# A nanobody against a Sel1 repeat-containing protein, swap by swap

An asparagine sat in the middle of the binding site, near the start of a helix, flanked by acidic side chains and a small hydrophobic patch. It belonged to the target, a Sel1 repeat-containing protein from Butyrivibrio.

Target sequence: MDIQKKQKLLDLIDKAGKGSIEAAEEIAMAYFTGSLEGKKNLVKAKKWASYAAKHGSENAADILKKLS

Starting nanobody: QVQLVESGGGLVQPGGSLRLSCAASGFTLLSAFVSAMGWFRQAPGQGLEAVAAIKIILGTTYYADSVKGRFTISRDNSKNTLYLQMNSLRAEDTAVYYCAALKRIYGSGSYRVVYWGQGTLVTVSS

In silico complex, binder last:
Amino acid sequence: MDIQKKQKLLDLIDKAGKGSIEAAEEIAMAYFTGSLEGKKNLVKAKKWASYAAKHGSENAADILKKLS
Amino acid sequence: QVQLVESGGGLVQPGGSLRLSCAASGFTLLSAFVSAMGWFRQAPGQGLEAVAAIKIILGTTYYADSVKGRFTISRDNSKNTLYLQMNSLRAEDTAVYYCAALKRIYGSGSYRVVYWGQGTLVTVSS
């Protein structure tokens, strides 16, 4: 993962830690699709999707359903 | 900047077929910013009608009763493109067809359109 993608991930994590559901959803999708690491990370995708879905993200709930 | 560009419209005889394409740019279909992609149409002097939709992650489809069995929605995530295969076309299918990106409203069963295409005209006439 290049430096720009690492910086974007850290920014998203900071926003999610401050309560942004949109940031958590974006992190989950990035791990689900592999857009950050060049390959899927389904363990982290499930972790972030669980958090986002608990807080009302339909996209995150769909990720969880797809992974079940 | 986001664009949805429809193509594949035209003049066709009743019973014919057309395939509409919608090329997306400025966002990825399989992304956090979109929950579903859809096709809407507006016939002359009529209101806007939802024709078909596909949920981006699950691939679940919806069709209006008037087009079930004749139209098929699909997408190719690698080409960032949405499709509508229209078979057994009828005069009442004449309309401007719009591609749309939809996001589900948090805590609601409702969707909002976040991006509209410019539309492509389909004319079904003898």

Every complex described here was modelled, and every binding outcome was a prediction rather than a measurement. Numbering runs sequentially along each chain, not by an antibody scheme. Each trial altered the incumbent, meaning the best design so far.

## Three loops around the target's Asn59

Trial 1 made the swap S31F in CDR1, where the serine had grazed the target's Met29 and Asn59. The predicted interaction suffered greatly. The phenylalanine only brushed Met29, the binder shifted, and its Val34 and Ser35 lost their hydrogen bonds to Asn59. The ring probably could not fit the original pose.

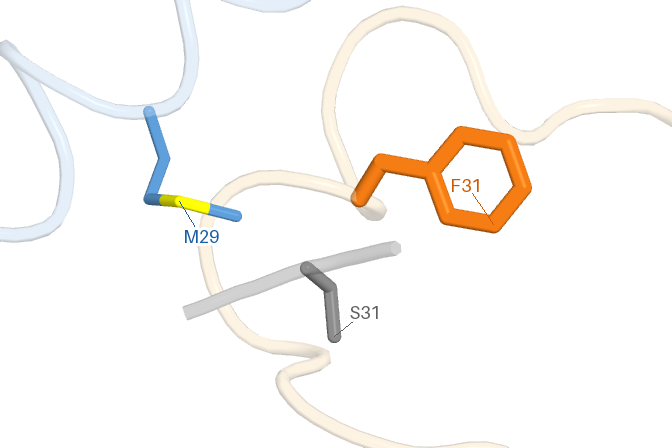
S31F beside the target's Met29, with the old side chain gray, the new one orange and target residues blue. Dashes in these pictures mark polar contacts in a single prediction; the text goes by what most predictions agree on, which may be fewer bonds.

Trial 2, K55Y, replaced a CDR2 lysine that formed a salt bridge with the target's Asp62. The variant's predicted affinity was far lower than the incumbent's. No reliable pose emerged, perhaps because a neutral ring could not replace the charge pairing.

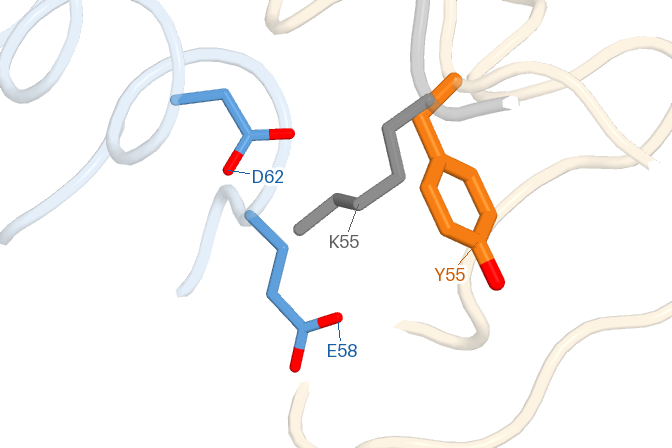
K55Y with the target's Glu58 and Asp62.

Trial 3, K103R, changed a CDR3 lysine paired with the target's Glu25. Carrying it, the binder was impaired in predicted binding. Arginine kept the salt bridge, but the binder's Tyr106 lost its hydrogen bond to Glu25, suggesting that the broader group disturbed a shared partner.

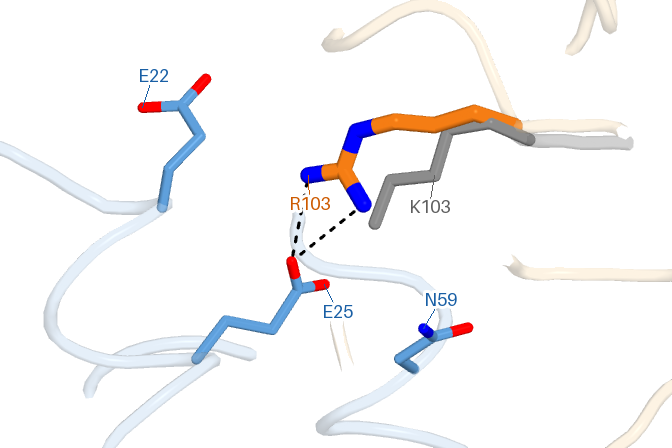
K103R with the target's Glu22, Glu25 and Asn59.

Trial 4 combined V34I and S35N in CDR1. Both old residues hydrogen-bonded to the target's Asn59, the valine through its backbone. The pair pushed predicted binding upward and entered the incumbent. Both bonds persisted, Asn35 added one to the target's Glu58, and the binder's Tyr111 settled against that glutamate. Asparagine's longer reach may have helped, though neither swap was tested alone.

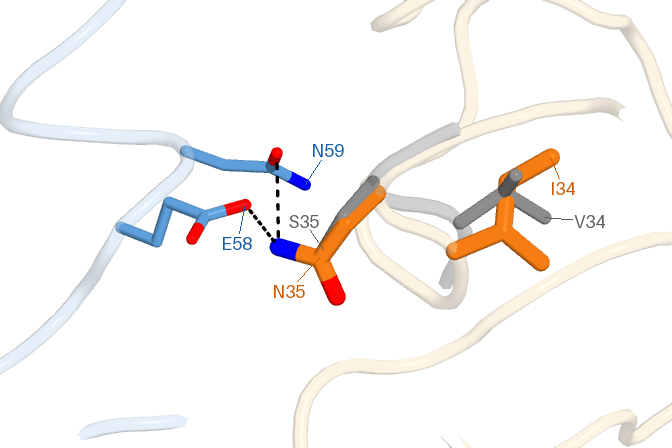
V34I and S35N with the target's Glu58 and Asn59.

## CDR1 beside the target's Met29 and Thr33

Trial 5 paired S31Y with K103Y. In this incumbent, the serine skimmed the target's Met29 and Asn59, and the lysine only just reached its Glu25. The model suggested lower affinity than before. Tyr31 packed against and hydrogen-bonded to the target's Thr33, but the binder's Leu30 lost its hold there, and Tyr103 found no lasting partner. Either displaced packing or lost charge could have been responsible.

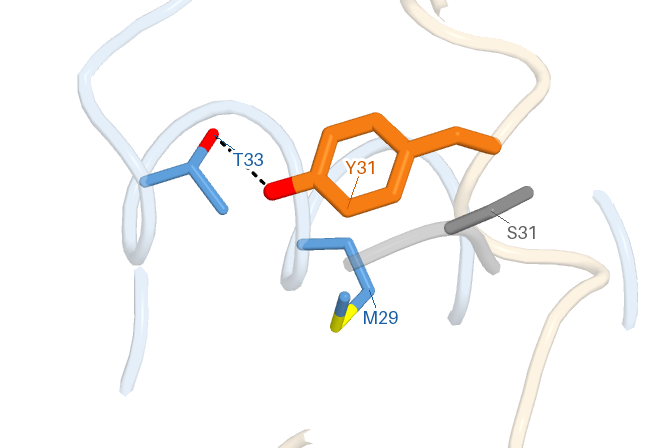
S31Y with the target's Met29 and Thr33.

Trial 6, L30S, shortened the leucine resting on the target's Thr33. The modelled interaction suffered. Serine made only glancing contact with the target's Met29 and Thr33. Contacts gained elsewhere apparently did not repay the lost hydrophobic cover.

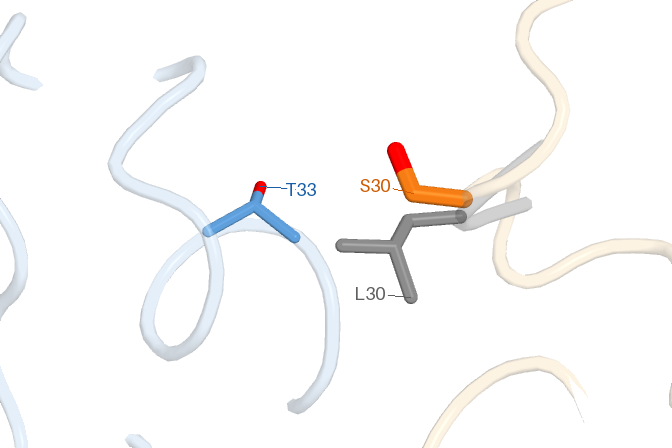
L30S beside the target's Thr33.

## Around the target's Glu58

Trial 7, R104E, reversed the charge of a CDR3 arginine that lay against the target's Glu58 in a salt bridge. Predicted affinity was higher, and the variant became the incumbent. Glu104 packed against the target's Ser57 and Glu58 and hydrogen-bonded to the backbone of Glu58 and Asn59. Those two residues began a helix, where exposed backbone NH groups welcome a carboxylate. Such capping plausibly outweighed repulsion from the target's nearby Glu25.

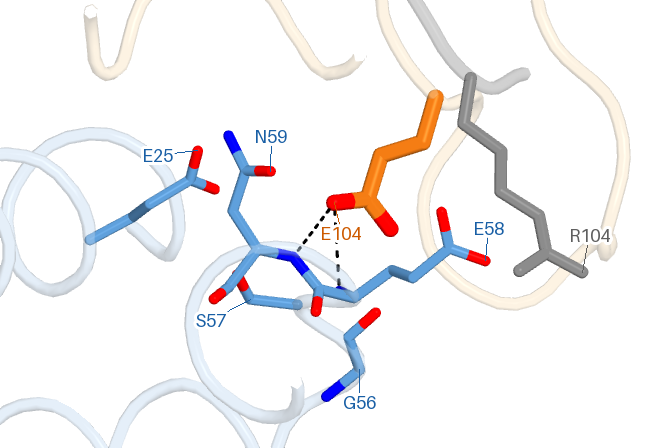
R104E with the target's Glu25 and Gly56 through Asn59.

Trial 8 made E104N and Y106S, replacing that glutamate and a tyrosine that covered the target's Ile21, Glu22 and Ser57 and hydrogen-bonded to its Glu25. Carrying both, the binder was predicted to bind less well. Asn104 bonded to the target's Glu58 but not Asn59, and Ser106 had no stable contact. A weaker cap, the missing ring or both could explain this.

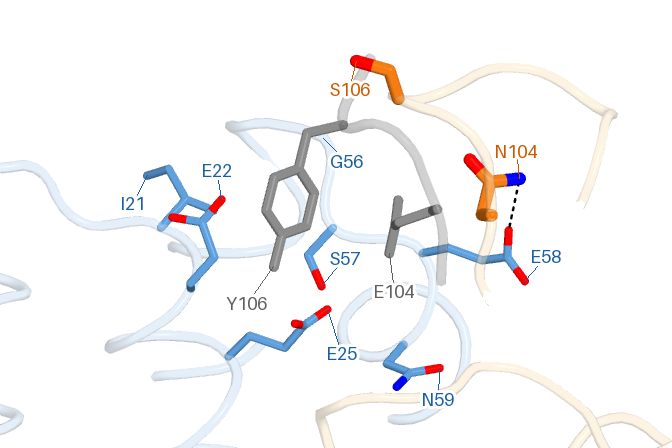
E104N and Y106S with target residues including Ile21, Glu22, Glu25 and Glu58.

Trial 9 joined K55R to E104R. The lysine now bridged the target's Glu58 and Asp62, while the glutamate held the target's backbone. Together the swaps pushed computed binding downward. Arg55 kept both bridges and Arg104 paired with Glu58, but the backbone bonds vanished and the binder's Tyr106 left the target's Ile21 and Ser57. These losses pointed toward position 104 without clearing Arg55.

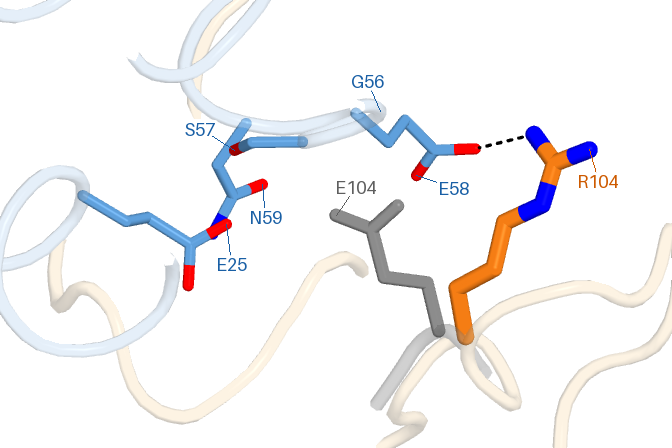
E104R with the target's Glu25 and Gly56 through Asn59.

Trial 10 combined N35S with I56P in CDR2. The asparagine had packed against and hydrogen-bonded to the target's Asn59, and the isoleucine had grazed its Met29 and Asn59. The model suggested higher affinity, and both swaps were carried forward. Ser35 still rested on Asn59, while Pro56 made no lasting contact. The binder's Tyr106 now reached the target's Gly56, with which its Gly107 formed a backbone-to-backbone hydrogen bond. The gain may have come indirectly, through loop shape, and could not be assigned to either swap.

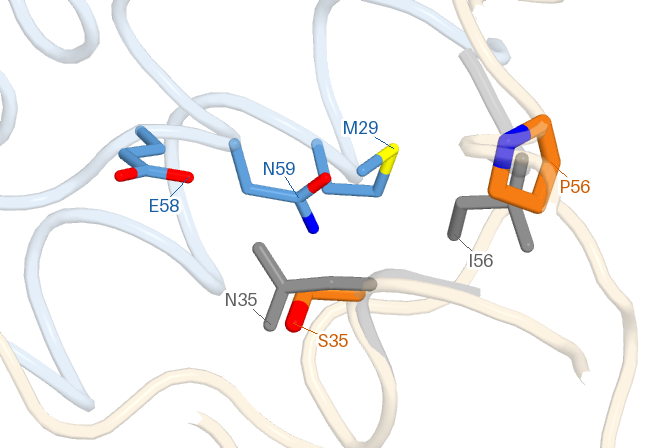
N35S and I56P with the target's Met29, Glu58 and Asn59.

Trial 11 made I34E and Y111N. The isoleucine's backbone had hydrogen-bonded to the target's Asn59, and the tyrosine to its Glu58. The predicted interaction suffered severely. With no dependable pose, the cause stayed uncertain, although adding a carboxylate near an acidic surface was one candidate.

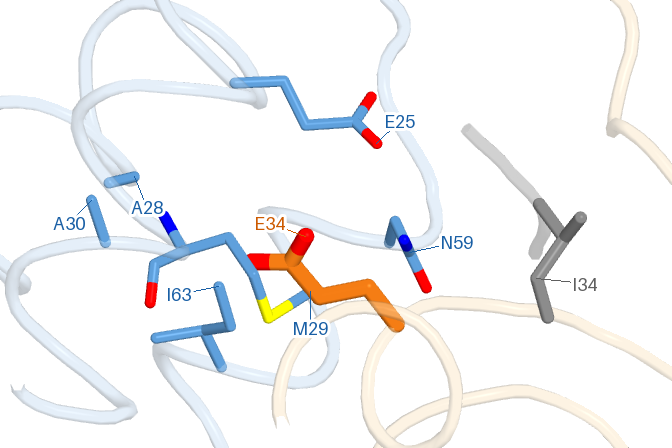
I34E, laid onto the earlier design's pose, with target residues including Glu25, Met29, Asn59 and Ile63.

Trial 12, E104F, changed only the glutamate bonded to the target's backbone at Glu58 and Asn59. Computed affinity was far lower than the incumbent's. Phenylalanine leaned on Glu58 without those bonds, and the binder's Gly107 and Ala32 lost contacts with the target's Gly56 and Glu25, respectively. Packing alone seemed a poor substitute for capping.

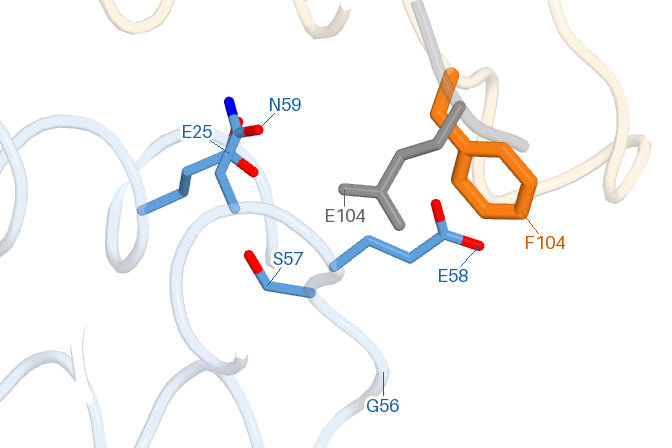
E104F with the target's Glu25 and Gly56 through Asn59.

Trial 13, E104R, exchanged the same backbone-binding glutamate for the original arginine. Carrying this single swap, the binder was greatly impaired in predicted binding. The salt bridge to the target's Glu58 returned, but the same contacts disappeared as with phenylalanine. Accepting backbone hydrogen bonds apparently mattered more here than complementing charge.

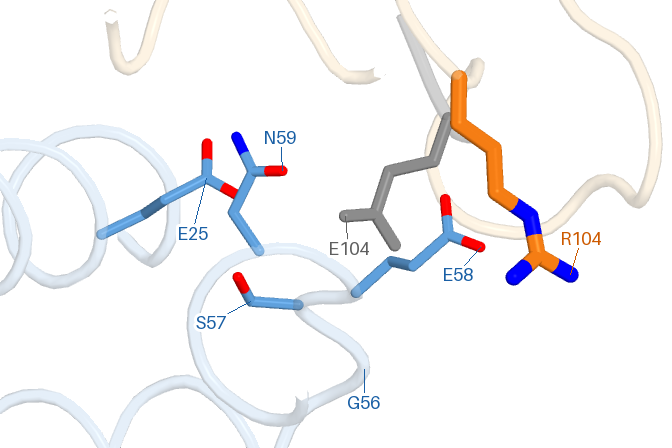
E104R beside the target's Glu25, Gly56, Ser57, Glu58 and Asn59.

## The hydrophobic patch and the rim

Trial 14 paired L30D with I57F. The leucine by now only brushed the target's Met29 and Thr33, whereas the CDR2 isoleucine nestled among its Met29, Phe32, Asn59, Asp62 and Ile63. The pair pushed predicted binding sharply downward, and no trustworthy pose remained. The ring may have overfilled the patch, or the aspartate may have been repelled by the acidic face.

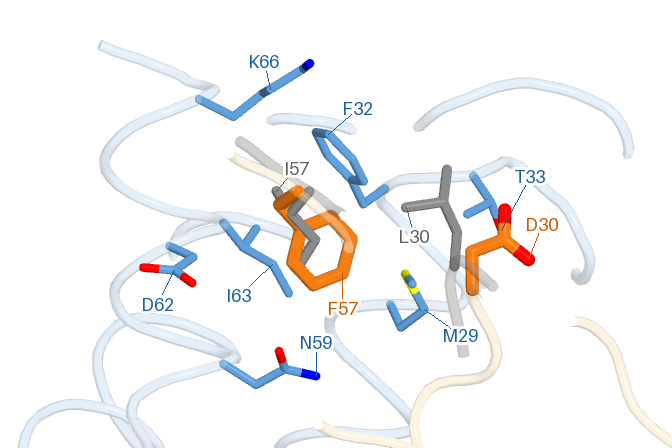
L30D and I57F with target residues including Met29, Phe32, Thr33 and Ile63.

Trial 15 made I34L and L58M. The isoleucine's backbone had bonded to the target's Asn59, and the CDR2 leucine had lain across its Asp62, Lys65 and Lys66. The model suggested much lower affinity. Both replacements kept those contacts, so the contacts did not explain the drop.

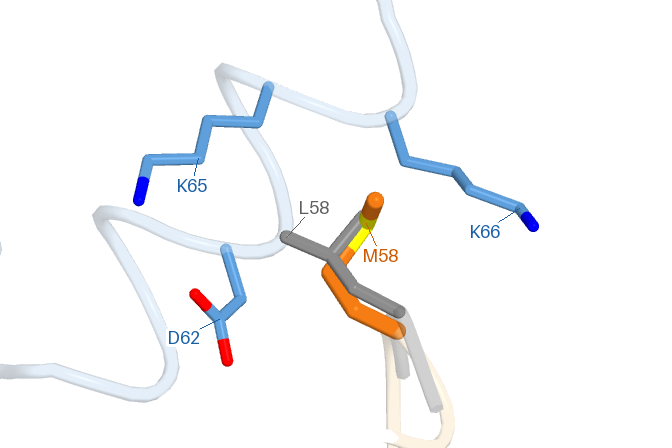
L58M with the target's Asp62, Lys65 and Lys66.

Trial 16, S31L, replaced the serine lightly touching the target's Met29 and Asn59. The computed interaction suffered badly. Leucine found no steady partner and, despite gains elsewhere, the binder's Ile34 and Ile57 lost contacts with Asn59. As with the aromatic replacements, bulk here seemed to unsettle neighbouring contacts.

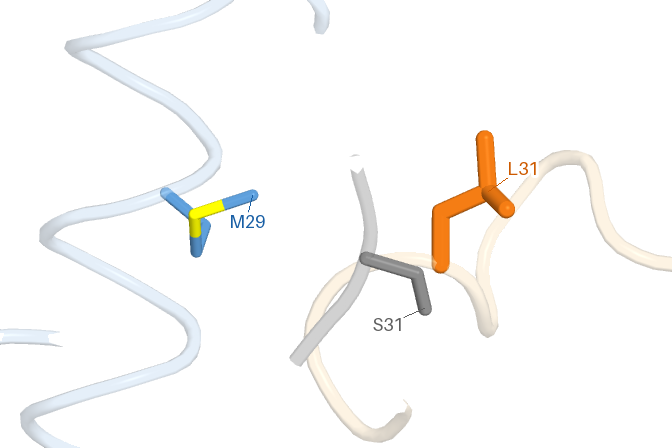
S31L beside the target's Met29.

Trial 17 combined F33R with K55Y. The CDR1 phenylalanine had no persistent target contact, while the lysine bridged the target's Glu58 and Asp62. Predicted affinity was far lower, and the binder could not be placed reliably. K55Y alone had done likewise, so the arginine's effect remained unknown.

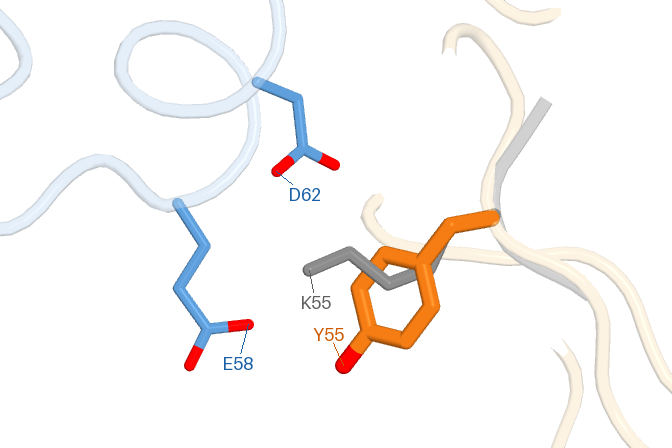
K55Y, laid onto the earlier design's pose, with the target's Glu58 and Asp62.

Trial 18 made L30Q and G107K. The leucine had skimmed the target's Met29 and Thr33, and the glycine had bonded to the backbone of its Gly56. Carrying both, the binder was predicted to bind much more weakly. Gln30 made no stable contact, and Lys107 lay against the target's His55 and Gly56 without the backbone bond. That bond may have needed glycine's flexibility, though the two swaps were not separated.

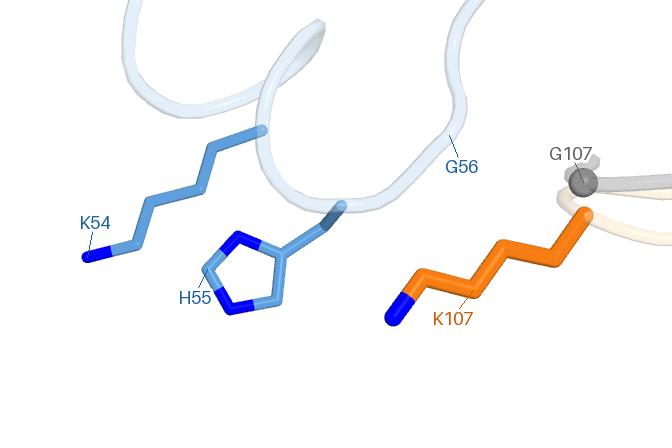
G107K with the target's Lys54, His55 and Gly56.

## The whole interface

The best design was the incumbent from trial 10, predicted to bind far better than the start and modelled with a confident interface. It carried V34I, I56P and R104E, with position 35 back at serine.

Final nanobody: QVQLVESGGGLVQPGGSLRLSCAASGFTLLSAFISAMGWFRQAPGQGLEAVAAIKPILGTTYYADSVKGRFTISRDNSKNTLYLQMNSLRAEDTAVYYCAALKEIYGSGSYRVVYWGQGTLVTVSS

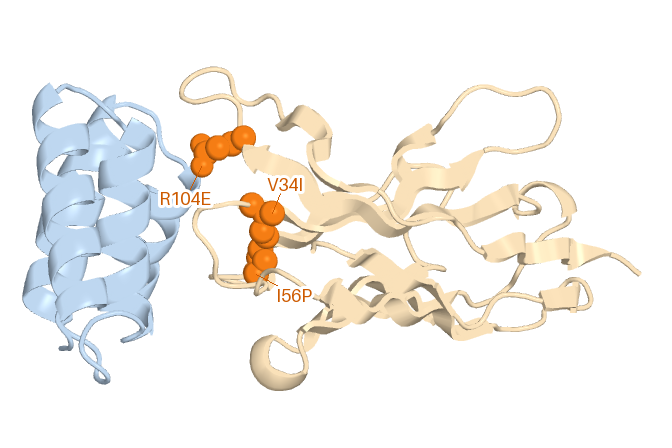
The final complex, with the target pale blue, the binder pale orange and side chains that differ from the start as orange spheres.

In CDR3, the predictions most clearly favored glutamate at 104, bonded to the target's backbone at Glu58 and Asn59. They also favored lysine at 103 for the target's Glu25 and, on the evidence of paired swaps only, tyrosine at 106 and glycine at 107 beside its Gly56 loop.

In CDR2, the favored design placed a positive Lys55 against the target's Glu58 and Asp62, followed by Pro56 and the aliphatic Ile57 and Leu58 for packing. In CDR1, it kept hydrophobic Leu30, small Ser31, and Ile34 and Ser35 against the target's Asn59.

The predictions argued against bulk at binder position 31, polar replacements at 30, tyrosine at 55, and arginine or phenylalanine at 104. Even on this acidic face, they favored positive charge only at particular positions, and preferred a carboxylate where the target exposed its backbone.